Fitting a nanobody to ribosomal protein L7ae

How do you grip a surface where oily and charged side chains sit side by side? That was the problem posed by this site on the 50S ribosomal protein L7ae from Bacillota. Its helices and loops mix leucine and aromatic rings, which favor burial, with arginine, lysine and amides, which need polar partners when they give up water. Nothing was measured in a lab: every structure and outcome here was computed.

The target sequence: MNKVTNLIQLAYRAGKVAKGDSLLVSIQKSQAKLVLVSSLCGQNRMKKIQDKCTYYNVPYIVVEPSVLDDVSYKKMSAIAIVDSGFAKAIIEKMKG

The starting binder, a 119-residue nanobody: QVQLVESGGGLVQAGGSLRLSCAASGSIFSNNVMGWYRQAPGKQRELVAAIDDRGGTFYADSVKGRFTISRDNAKNTVYLQMNSLKPGDTAVYYCNLSEEVRGEIYSYWGQGTQVTVSS

Predicted structure:
């Protein structure tokens, strides 16, 4: 059982995750508080996400694919956490 | 279609306790999250606590150690036990149910219940 994945899943189902087309928008509009990118994310997409995060001063973490597995009914290679409380809690669980 | 009904709000002195209840009815999918948000005048609505259908919880830093969220899945009811209340907890508290259907998140909201904490 991956405790950080369970917290991300809770954030997702609570509507606190931006994904797909809305991910980059959430970074640009200062909604994103943390971005998680799977290490299997395509290199062009990863670079674009990382560049946006750097420009808009949003922290990002490259994670093992298993961290994002089973978070959603659909597979996701990158997500943004749009709630500061969830973002802080997720960062803390990844450090510990 | 999901309907949410909150109860349990009121006026209480600082240091006191209240217990909020929210009953959900209608067509509810598994893998939902129920939670409590609050909105004070002039401020944005903020997430206070959330609980999934398997008992996983989240709390905002401002309420950790003082508030406890729980749910009764048989009744589709969520509770918020609020202890050691402070004037800063004064707000309208809204029940929320969010659920994933085919990769999309749908949210339903109650009408809200007023909590007022006086000195």
């Amino acid at each position: 059982m991956n405790k950080v994945t369970n917290l991300i899943q809770l954030a997702y189902r609570a509507g606190k995750v931006a994904k797909g087309d809305s991910l980059l928008v959430s970074i640009q509009k200062s909604q994103a508080k943390l971005v998680l990118v799977s290490s299997l994310c395509g290199q062009n997409r990863m670079k674009k996400i990382q560049d946006k995060c750097t420009y808009y001063n949003v922290p990002y973490i490259v994670v093992e694919p298993s961290v994002l597995d089973d978070v959603s009914y659909k597979k996701m290679s990158a997500i943004a956490i749009v709630d500061s409380g969830f973002a802080k809690a997720i960062i803390e669980k990844m450090k510990g | 279609q999901v309907q949410l009904v909150e109860s349990g709000g009121g006026l209480v002195q600082a240091g006191g306790s209240l217990r909020l209840s929210c009953a959900a009815s209608g067509s509810i999918f598994s893998n939902n999250v129920m939670g409590w948000y609050r909105q004070a005048p002039g401020k944005q609505r903020e997430l206070v606590a959330a609980i999934d259908d398997r008992g996983g919880t989240f709390y905002a830093d401002s309420v950790k150690g003082r508030f406890t969220i729980s749910r009764d899945n048989a009744k589709n009811t969520v509770y918020l036990q609020m202890n050691s209340l402070k004037p800063g907890d004064t707000a309208v508290y809204y029940c929320n149910l969010s659920e994933e259907v085919r990769g999309e998140i749908y949210s339903y909201w109650g009408q809200g219940t007023q909590v007022t904490v006086s000195s």

Numbering runs sequentially along each chain, not by an antibody scheme. In the starting model, the binder's Val33 lay against target Leu10 and Arg13, its Leu47 and Phe58 against target Phe86, and its Glu100 and Ile105 against target Tyr12. Each design mutated the parent sequence, meaning the best binder so far, and was compared with it.

1. For Arg54Gln/Thr57Ser, both in CDR2, predicted binding went down. Arg54 had hydrogen-bonded to target Gln9, despite lying near the like charge of target Arg13. The shorter glutamine avoided that repulsion but found no stable partner, while position 57 only grazed target Leu10 either way. The lost bond was a plausible cause, although the two mutations were not separated.

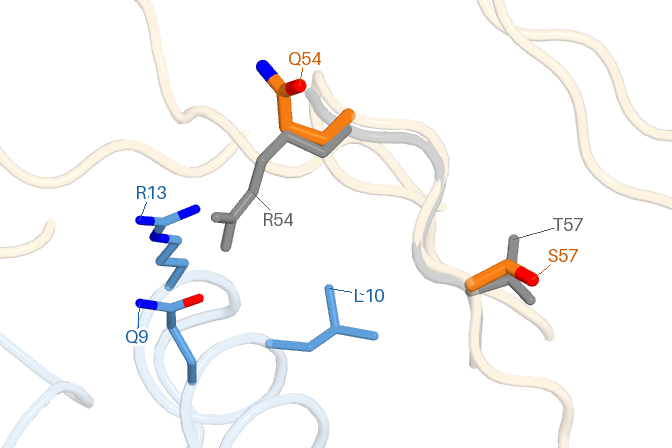
Arg54Gln/Thr57Ser near target Gln9, Leu10 and Arg13, with old side chains in gray, new ones in orange and target residues in blue. Dashes in these pictures mark polar contacts in a single prediction; the text goes by what most predictions agree on, which may be fewer bonds.

2. With Gly56Ala/Glu100Lys present, the binder's hold was expected to loosen. Glu100, in CDR3, had hydrogen-bonded to target Tyr12, Ser72 and the backbone of Tyr73. Lysine kept none of this and brought a positive charge near target Lys19. The pose shifted, and the bond from Arg54 to target Gln9 disappeared. Ala56, like the glycine, hardly reached target Leu10, so the charge reversal seemed the likelier culprit.

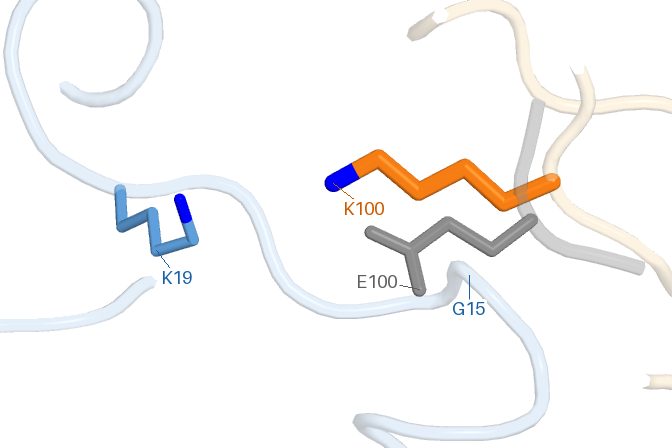
Glu100Lys with target Gly15 and Lys19, the old binder laid onto the new pose.

3. Between the parent sequence and Asp52Ile/Glu100Leu, the predictions favored the parent by far. The variant could not be placed reliably, leaving no new contacts to read. Asp52, in CDR2, had only brushed target Leu10, but Glu100 had supplied hydrogen bonds that a leucine side chain cannot make. Losing them may have been what mattered.

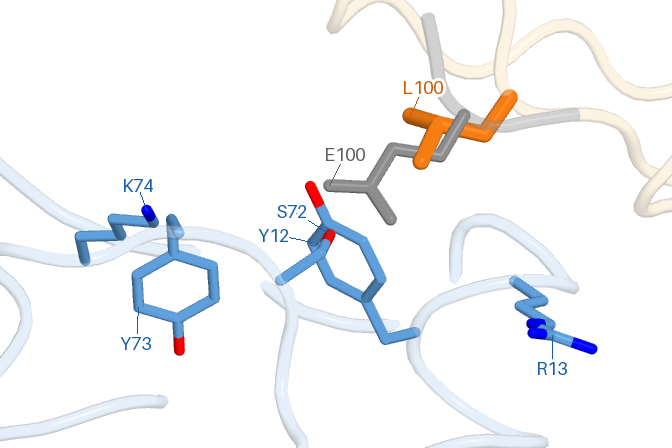
Glu100Leu with target Tyr12, Arg13, Ser72, Tyr73 and Lys74.

4. Following Phe58Asp/Gly103Glu, modelled binding was severely impaired, and no trustworthy pose emerged. Phe58, in CDR2, had covered target Gly85 and Phe86, a nonpolar patch ill suited to a carboxylate. Gly103, in CDR3, had bonded through its backbone to target Tyr12 and Lys19, and a side chain might have disturbed that geometry. Either mutation could have done the damage.

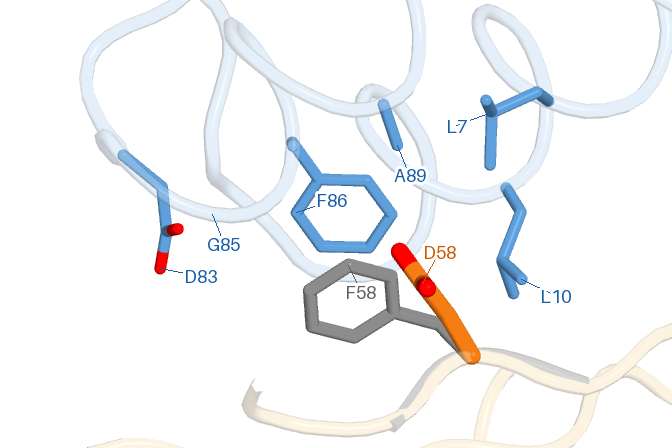
Phe58Asp with target Leu7, Leu10, Gly85 and Phe86, the variant laid onto the earlier design's pose.

5. The prediction for Phe58Trp/Arg102Trp was a steep fall in binding. Again the binder's position was uncertain. Tryptophan kept position 58 aromatic, but its double ring may have been too bulky for the surface at target Gly85 and Phe86. Arg102, in CDR3, had merely skimmed target Tyr73 and Lys74, though an effect on its own loop could not be excluded.

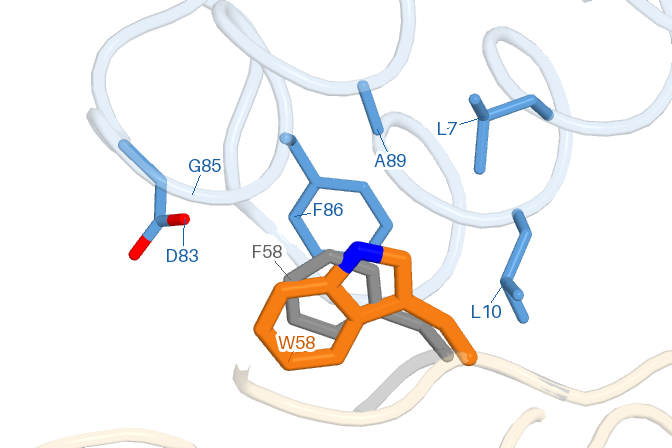
Phe58Trp with target Leu7, Leu10, Gly85, Phe86 and Ala89.

6. Once Ile51Arg/Ser98Leu was in place, the predicted grip weakened greatly, with no dependable model of the complex. Ser98, in CDR3, had sat against target Ala14, where leucine may have lacked room. Ile51, in CDR2, had scarcely met target Leu10, but this position usually faces a nanobody's core, so arginine might have upset the binder itself.

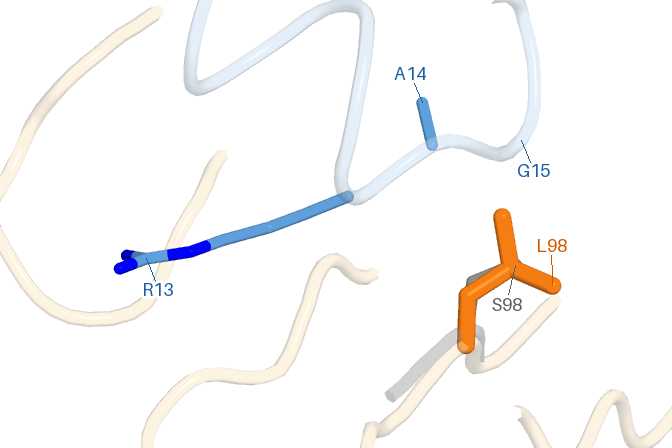
Ser98Leu with target Arg13, Ala14 and Gly15, the variant laid onto the earlier design's pose.

7. Of the parent sequence and Phe58Tyr/Arg102Tyr, the better predicted binder was the parent. The ring at position 58 moved from target Gly85 and Phe86 to Leu7 and Ala89. Tyr102 made no lasting contact where arginine had made a faint one, and the binder's Ile105 came away from target Arg13. With both loops altered, neither tyrosine could be blamed alone.

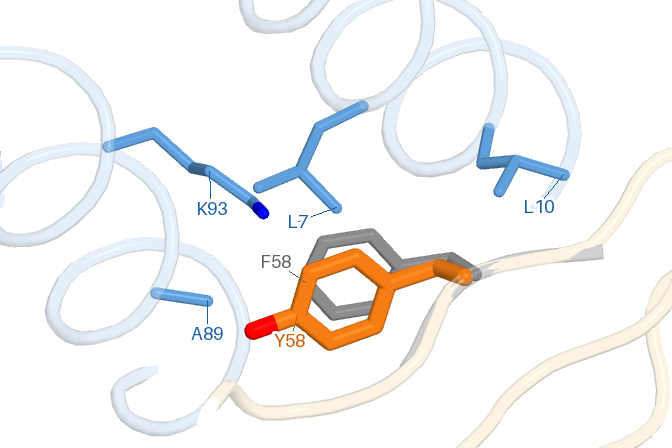
Phe58Tyr with target Leu7, Leu10, Ala89 and Lys93, the old binder laid onto the new pose.

8. Following Ala50Ile, in CDR2, the complex showed improved binding in the model. Alanine had made no consistent contact, whereas isoleucine reached target Leu10 and Phe86, apparently filling a hydrophobic gap in this parent. The binder's Asp52 also settled against target Leu10, its Phe58 reached Leu7, and its Glu104 formed a salt bridge with Lys74. The gain came despite Asn31 leaving target Arg13 and Arg54 losing its bond to target Gln9. This design became the parent sequence.

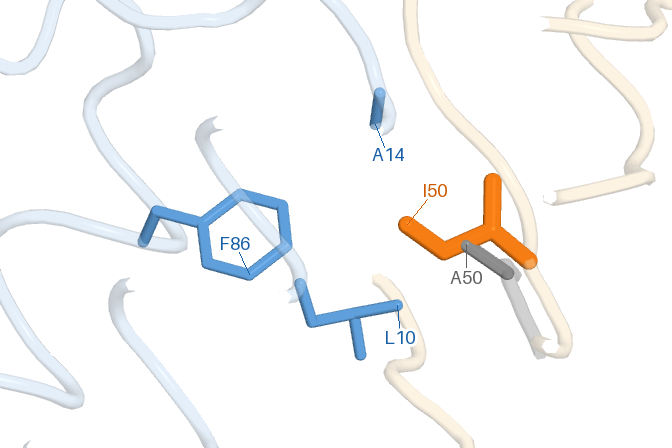
Ala50Ile with target Leu10, Ala14 and Phe86.

9. For Asn32Glu/Ser98Val, computed binding dropped. Glu32, in CDR1, stayed at the fringe of target Arg13 without forming a salt bridge, and Val98 rested on target Ala14 as serine had. The losses lay elsewhere: the binder's Val33 left target Leu10, and its Gly103 lost the backbone bonds to target Tyr12 and Lys19. The mutations may have nudged their loops out of position.

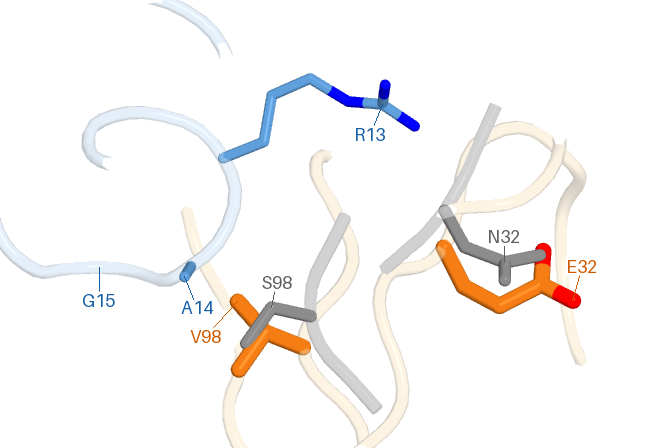
Asn32Glu/Ser98Val with target Arg13, Ala14 and Gly15.

10. With Glu99Ser present, the predicted hold stayed about the same, and the parent sequence was kept. This CDR3 glutamate had been marginally in contact with target Arg13, and serine had no regular partner. The salt bridge from the binder's Glu104 to target Lys74 also vanished, suggesting that neither interaction contributed much.

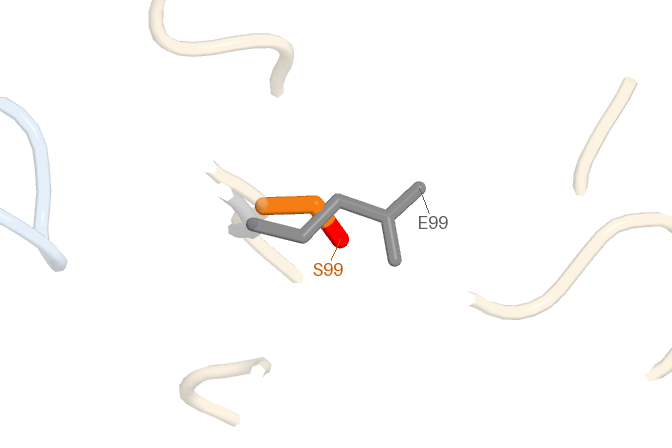
Glu99Ser, with no target residue close enough to be drawn.

11. Between the parent sequence and Gly56Val/Glu99Gln, the variant was predicted to bind better. Glycine had only grazed target Leu10, but valine gave CDR2 a side chain to lay against target Asn6. The binder's Arg54 now hydrogen-bonded to target Asn6 and Gln9, and its Asn31 returned to target Arg13. Gln99 remained as peripheral as the glutamate, which pointed toward the valine without proving it. Both mutations were carried forward.

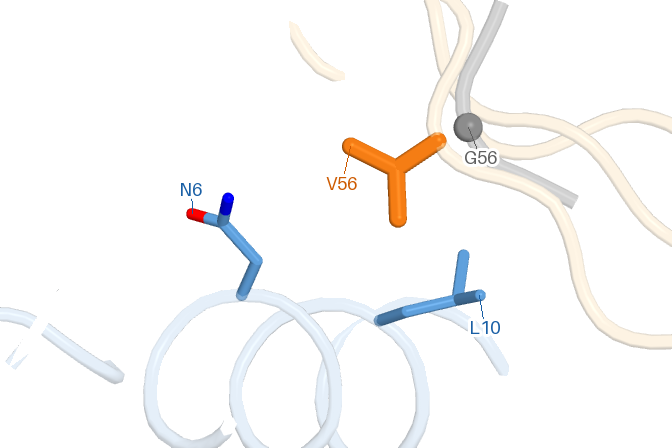
Gly56Val with target Asn6 and Leu10.

12. Following Asn31Glu/Val33Glu, predicted binding was badly impaired. Both CDR1 residues had lain against target Arg13, so acids might have looked attractive, but the binder adopted a different pose. Glu31 bonded through its backbone to target Lys74. Glu33 met target Gly20, bonded to Ser22 and the Asp21 backbone, and faced the like charge of Asp21. Valine had also covered target Leu10, probably a poor neighbor for a charge.

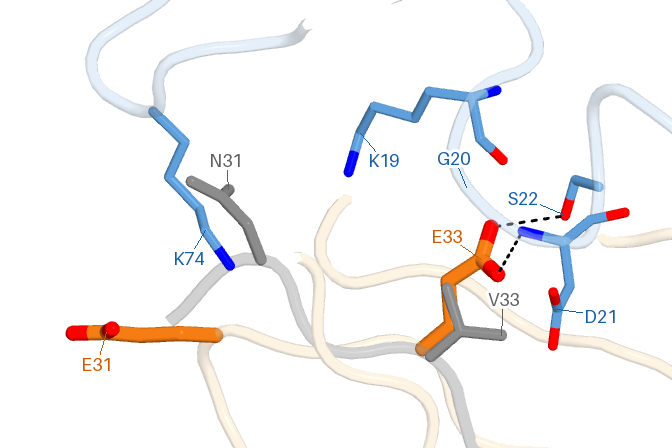
Asn31Glu/Val33Glu with target Gly20, Asp21, Ser22 and Lys74, the old binder laid onto the new pose.

13. The call for Asp52Asn/Phe58Tyr was a rise in predicted binding. Asn52 kept the contact with target Leu10 and added hydrogen bonds to Asn6 and Gln9, fitting for an amide that can both donate and accept. Tyr58 stayed on target Gly85 and Phe86, bonded to their backbone and reached Ala89. Elsewhere, the binder's Asn31 and Ser98 made backbone bonds to target Arg13 and its Arg54 met target Met1, while framework Tyr37 let go of target Lys16. The pair entered the parent sequence together.

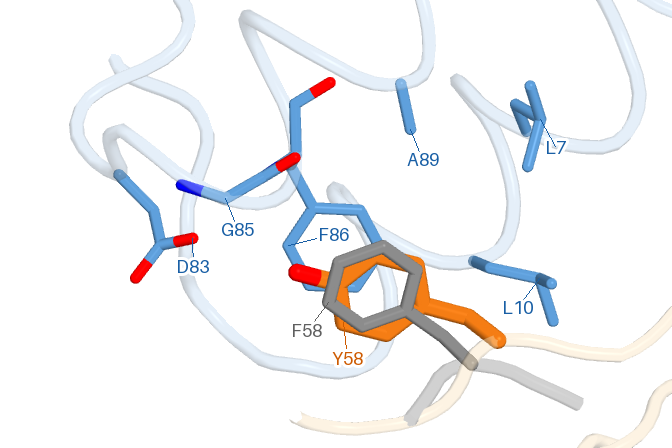
Phe58Tyr with target Leu10, Gly85, Phe86 and Ala89.

14. With Tyr58Lys/Gly103Leu present, the hold was predicted to loosen drastically, and no reliable pose was found. Lysine removed the flat ring from target Gly85, Phe86 and Ala89. Leucine added bulk where Gly103 had been making a backbone bond, by then to target Lys74. As in design 4, the ring and the glycine went together, so their roles stayed entangled.

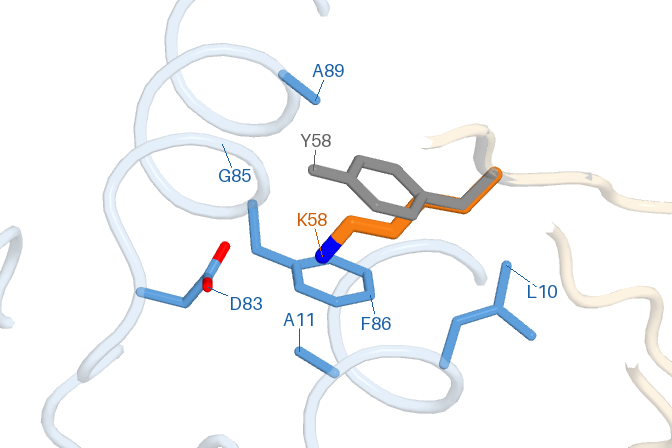
Tyr58Lys with target Gly85, Phe86 and Ala89, the variant laid onto the earlier design's pose.

15. Of the parent sequence and Asn32Ala/Tyr58Trp, the parent was by far the stronger predicted binder. Tryptophan still lay on target Gly85 and Phe86 but lost the backbone bonds and the contact with Ala89. Ala32 gave up only a glancing contact with target Arg13. Together with design 5, this suggested a poor fit for the larger ring, though the contacts did not fully explain so large a drop.

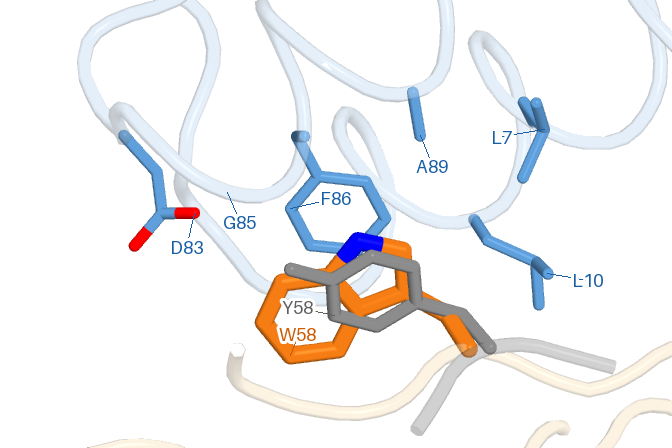
Tyr58Trp with target Leu7, Gly85, Phe86 and Ala89.

16. Following Thr57Ser/Tyr58Phe, modelled binding was essentially unchanged, and the parent sequence stood. Phenylalanine could not bond to the target backbone, yet it still covered target Gly85, Phe86 and Ala89. Position 57 stayed at the edge of target Leu7 and Leu10. The ring thus seemed to matter more than its hydroxyl, hinting that Asn52 had driven the gain in design 13.

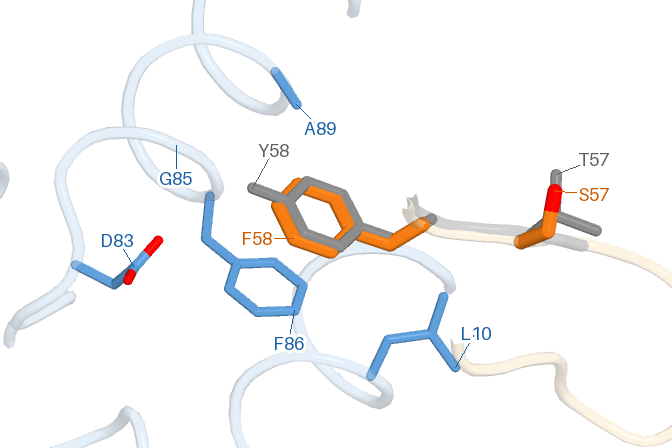
Thr57Ser/Tyr58Phe with target Leu10, Gly85, Phe86 and Ala89.

17. For Ile50Ala, predicted binding came out roughly flat. Isoleucine had been pressing on target Leu10, and alanine hardly reached it. This reversed the helpful mutation of design 8 at no clear cost, perhaps because the newer CDR2 contacts now held the loop in place. A side chain's worth evidently depended on its neighbors. The parent sequence kept Ile50.

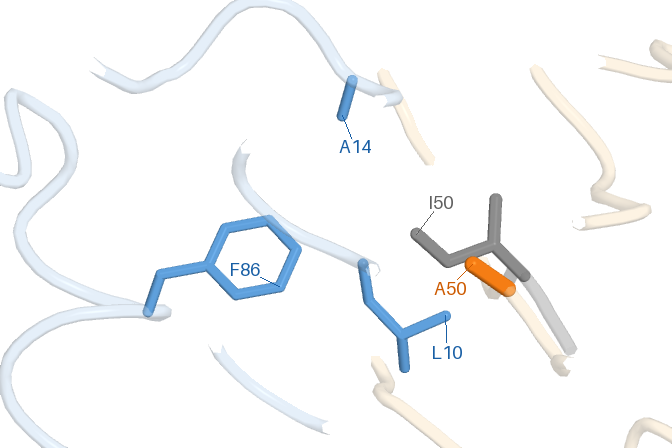
Ile50Ala with target Leu10, Ala14 and Phe86.

18. Once Asn52Asp/Glu100Val was in place, the expected grip slackened sharply. Asp52 stayed on target Leu10 but traded the bonds to Asn6 and Gln9 for a salt bridge with Arg13. Val100 lost glutamate's bonds and packing at target Ser72 and Tyr73, only brushing Tyr12. The binder's Tyr58 also left target Ala89. Two sets of hydrogen bonds had gone at once, and the new salt bridge apparently could not compensate.

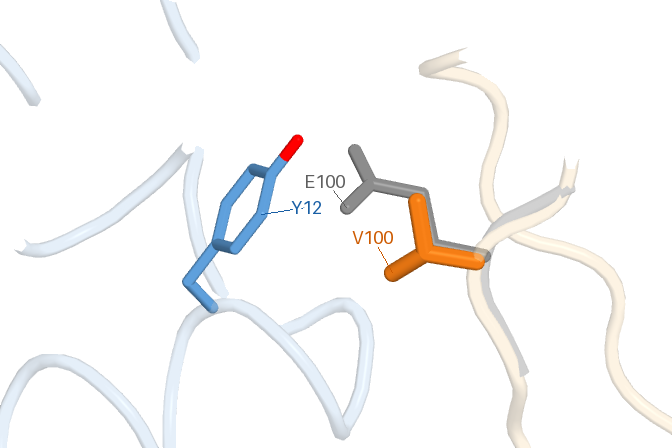
Glu100Val with target Tyr12, the old binder laid onto the new pose.

19. Between the parent sequence and Glu100Ile/Ile105Thr, the predictions strongly preferred the parent. Ile100 lay against target Arg13 instead of bonding to Ser72 and the Tyr73 backbone. The smaller, more polar Thr105 retained little of isoleucine's packing on target Tyr12 and Arg13. The binder's Asn52 and Tyr58 also slipped from target Leu10 and Ala89, respectively, suggesting that disturbing CDR3 was felt across the interface.

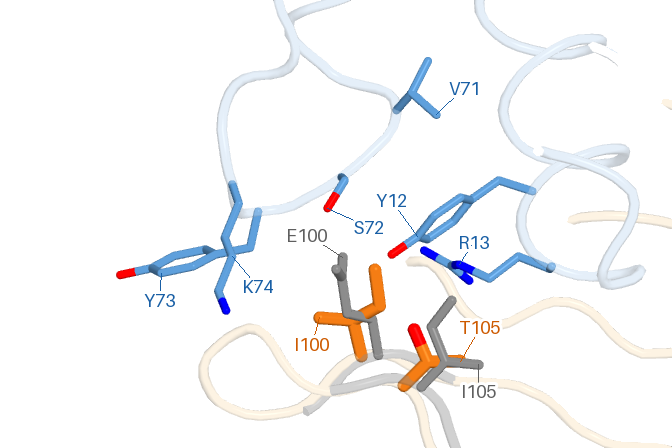
Glu100Ile/Ile105Thr with target Tyr12, Arg13, Ser72 and Tyr73.

The best binder overall was design 13, carrying Ala50Ile/Asp52Asn/Gly56Val/Phe58Tyr/Glu99Gln. It was predicted to bind far better than the start, with a confidently modelled interface.

Its sequence: QVQLVESGGGLVQAGGSLRLSCAASGSIFSNNVMGWYRQAPGKQRELVAIINDRGVTYYADSVKGRFTISRDNAKNTVYLQMNSLKPGDTAVYYCNLSQEVRGEIYSYWGQGTQVTVSS

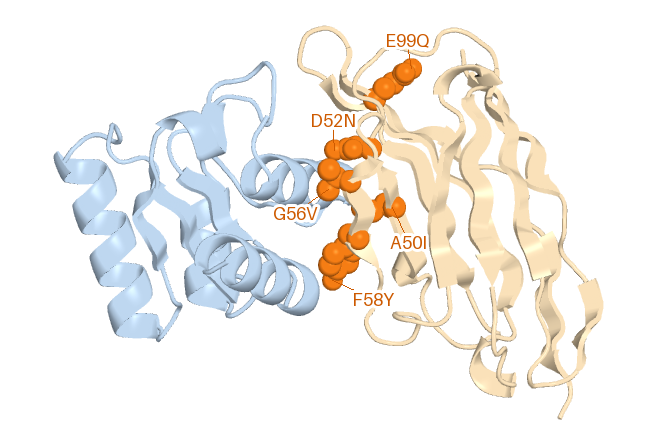
The whole final complex, with the target in pale blue, the binder in pale orange and side chains that differ from the start as orange spheres.

So what did this target want? Along its first helix, the predictions favored nonpolar cover for Leu10 with hydrogen bonding beside it. The binder's Val33 and Ile50 supplied the cover, although Ile50 became dispensable. Its Asn52 and Arg54 bonded to target Asn6 and Gln9, with Val56 lying against Asn6. Over target Gly85, Phe86 and Ala89, the preference was for a single aromatic ring, phenylalanine or tyrosine, at binder position 58, with framework Leu47 alongside. In CDR3, the models favored Glu100 for bonding to target Ser72 and the Tyr73 backbone, a small serine at 98, glycine at 103, and Ile105 against target Tyr12 and Arg13. Binder positions 57 and 99 tolerated the polar swaps tried.

The predictions argued against lysine or hydrophobic replacements for the binder's Glu100, charge or tryptophan at 58, larger residues at 98 and 103, and acids at 31 and 33. Those warnings all came from paired mutations, so each was an inference. Overall, the models favored close packing and well-placed hydrogen bonds over adding acids to match the target's positive charges.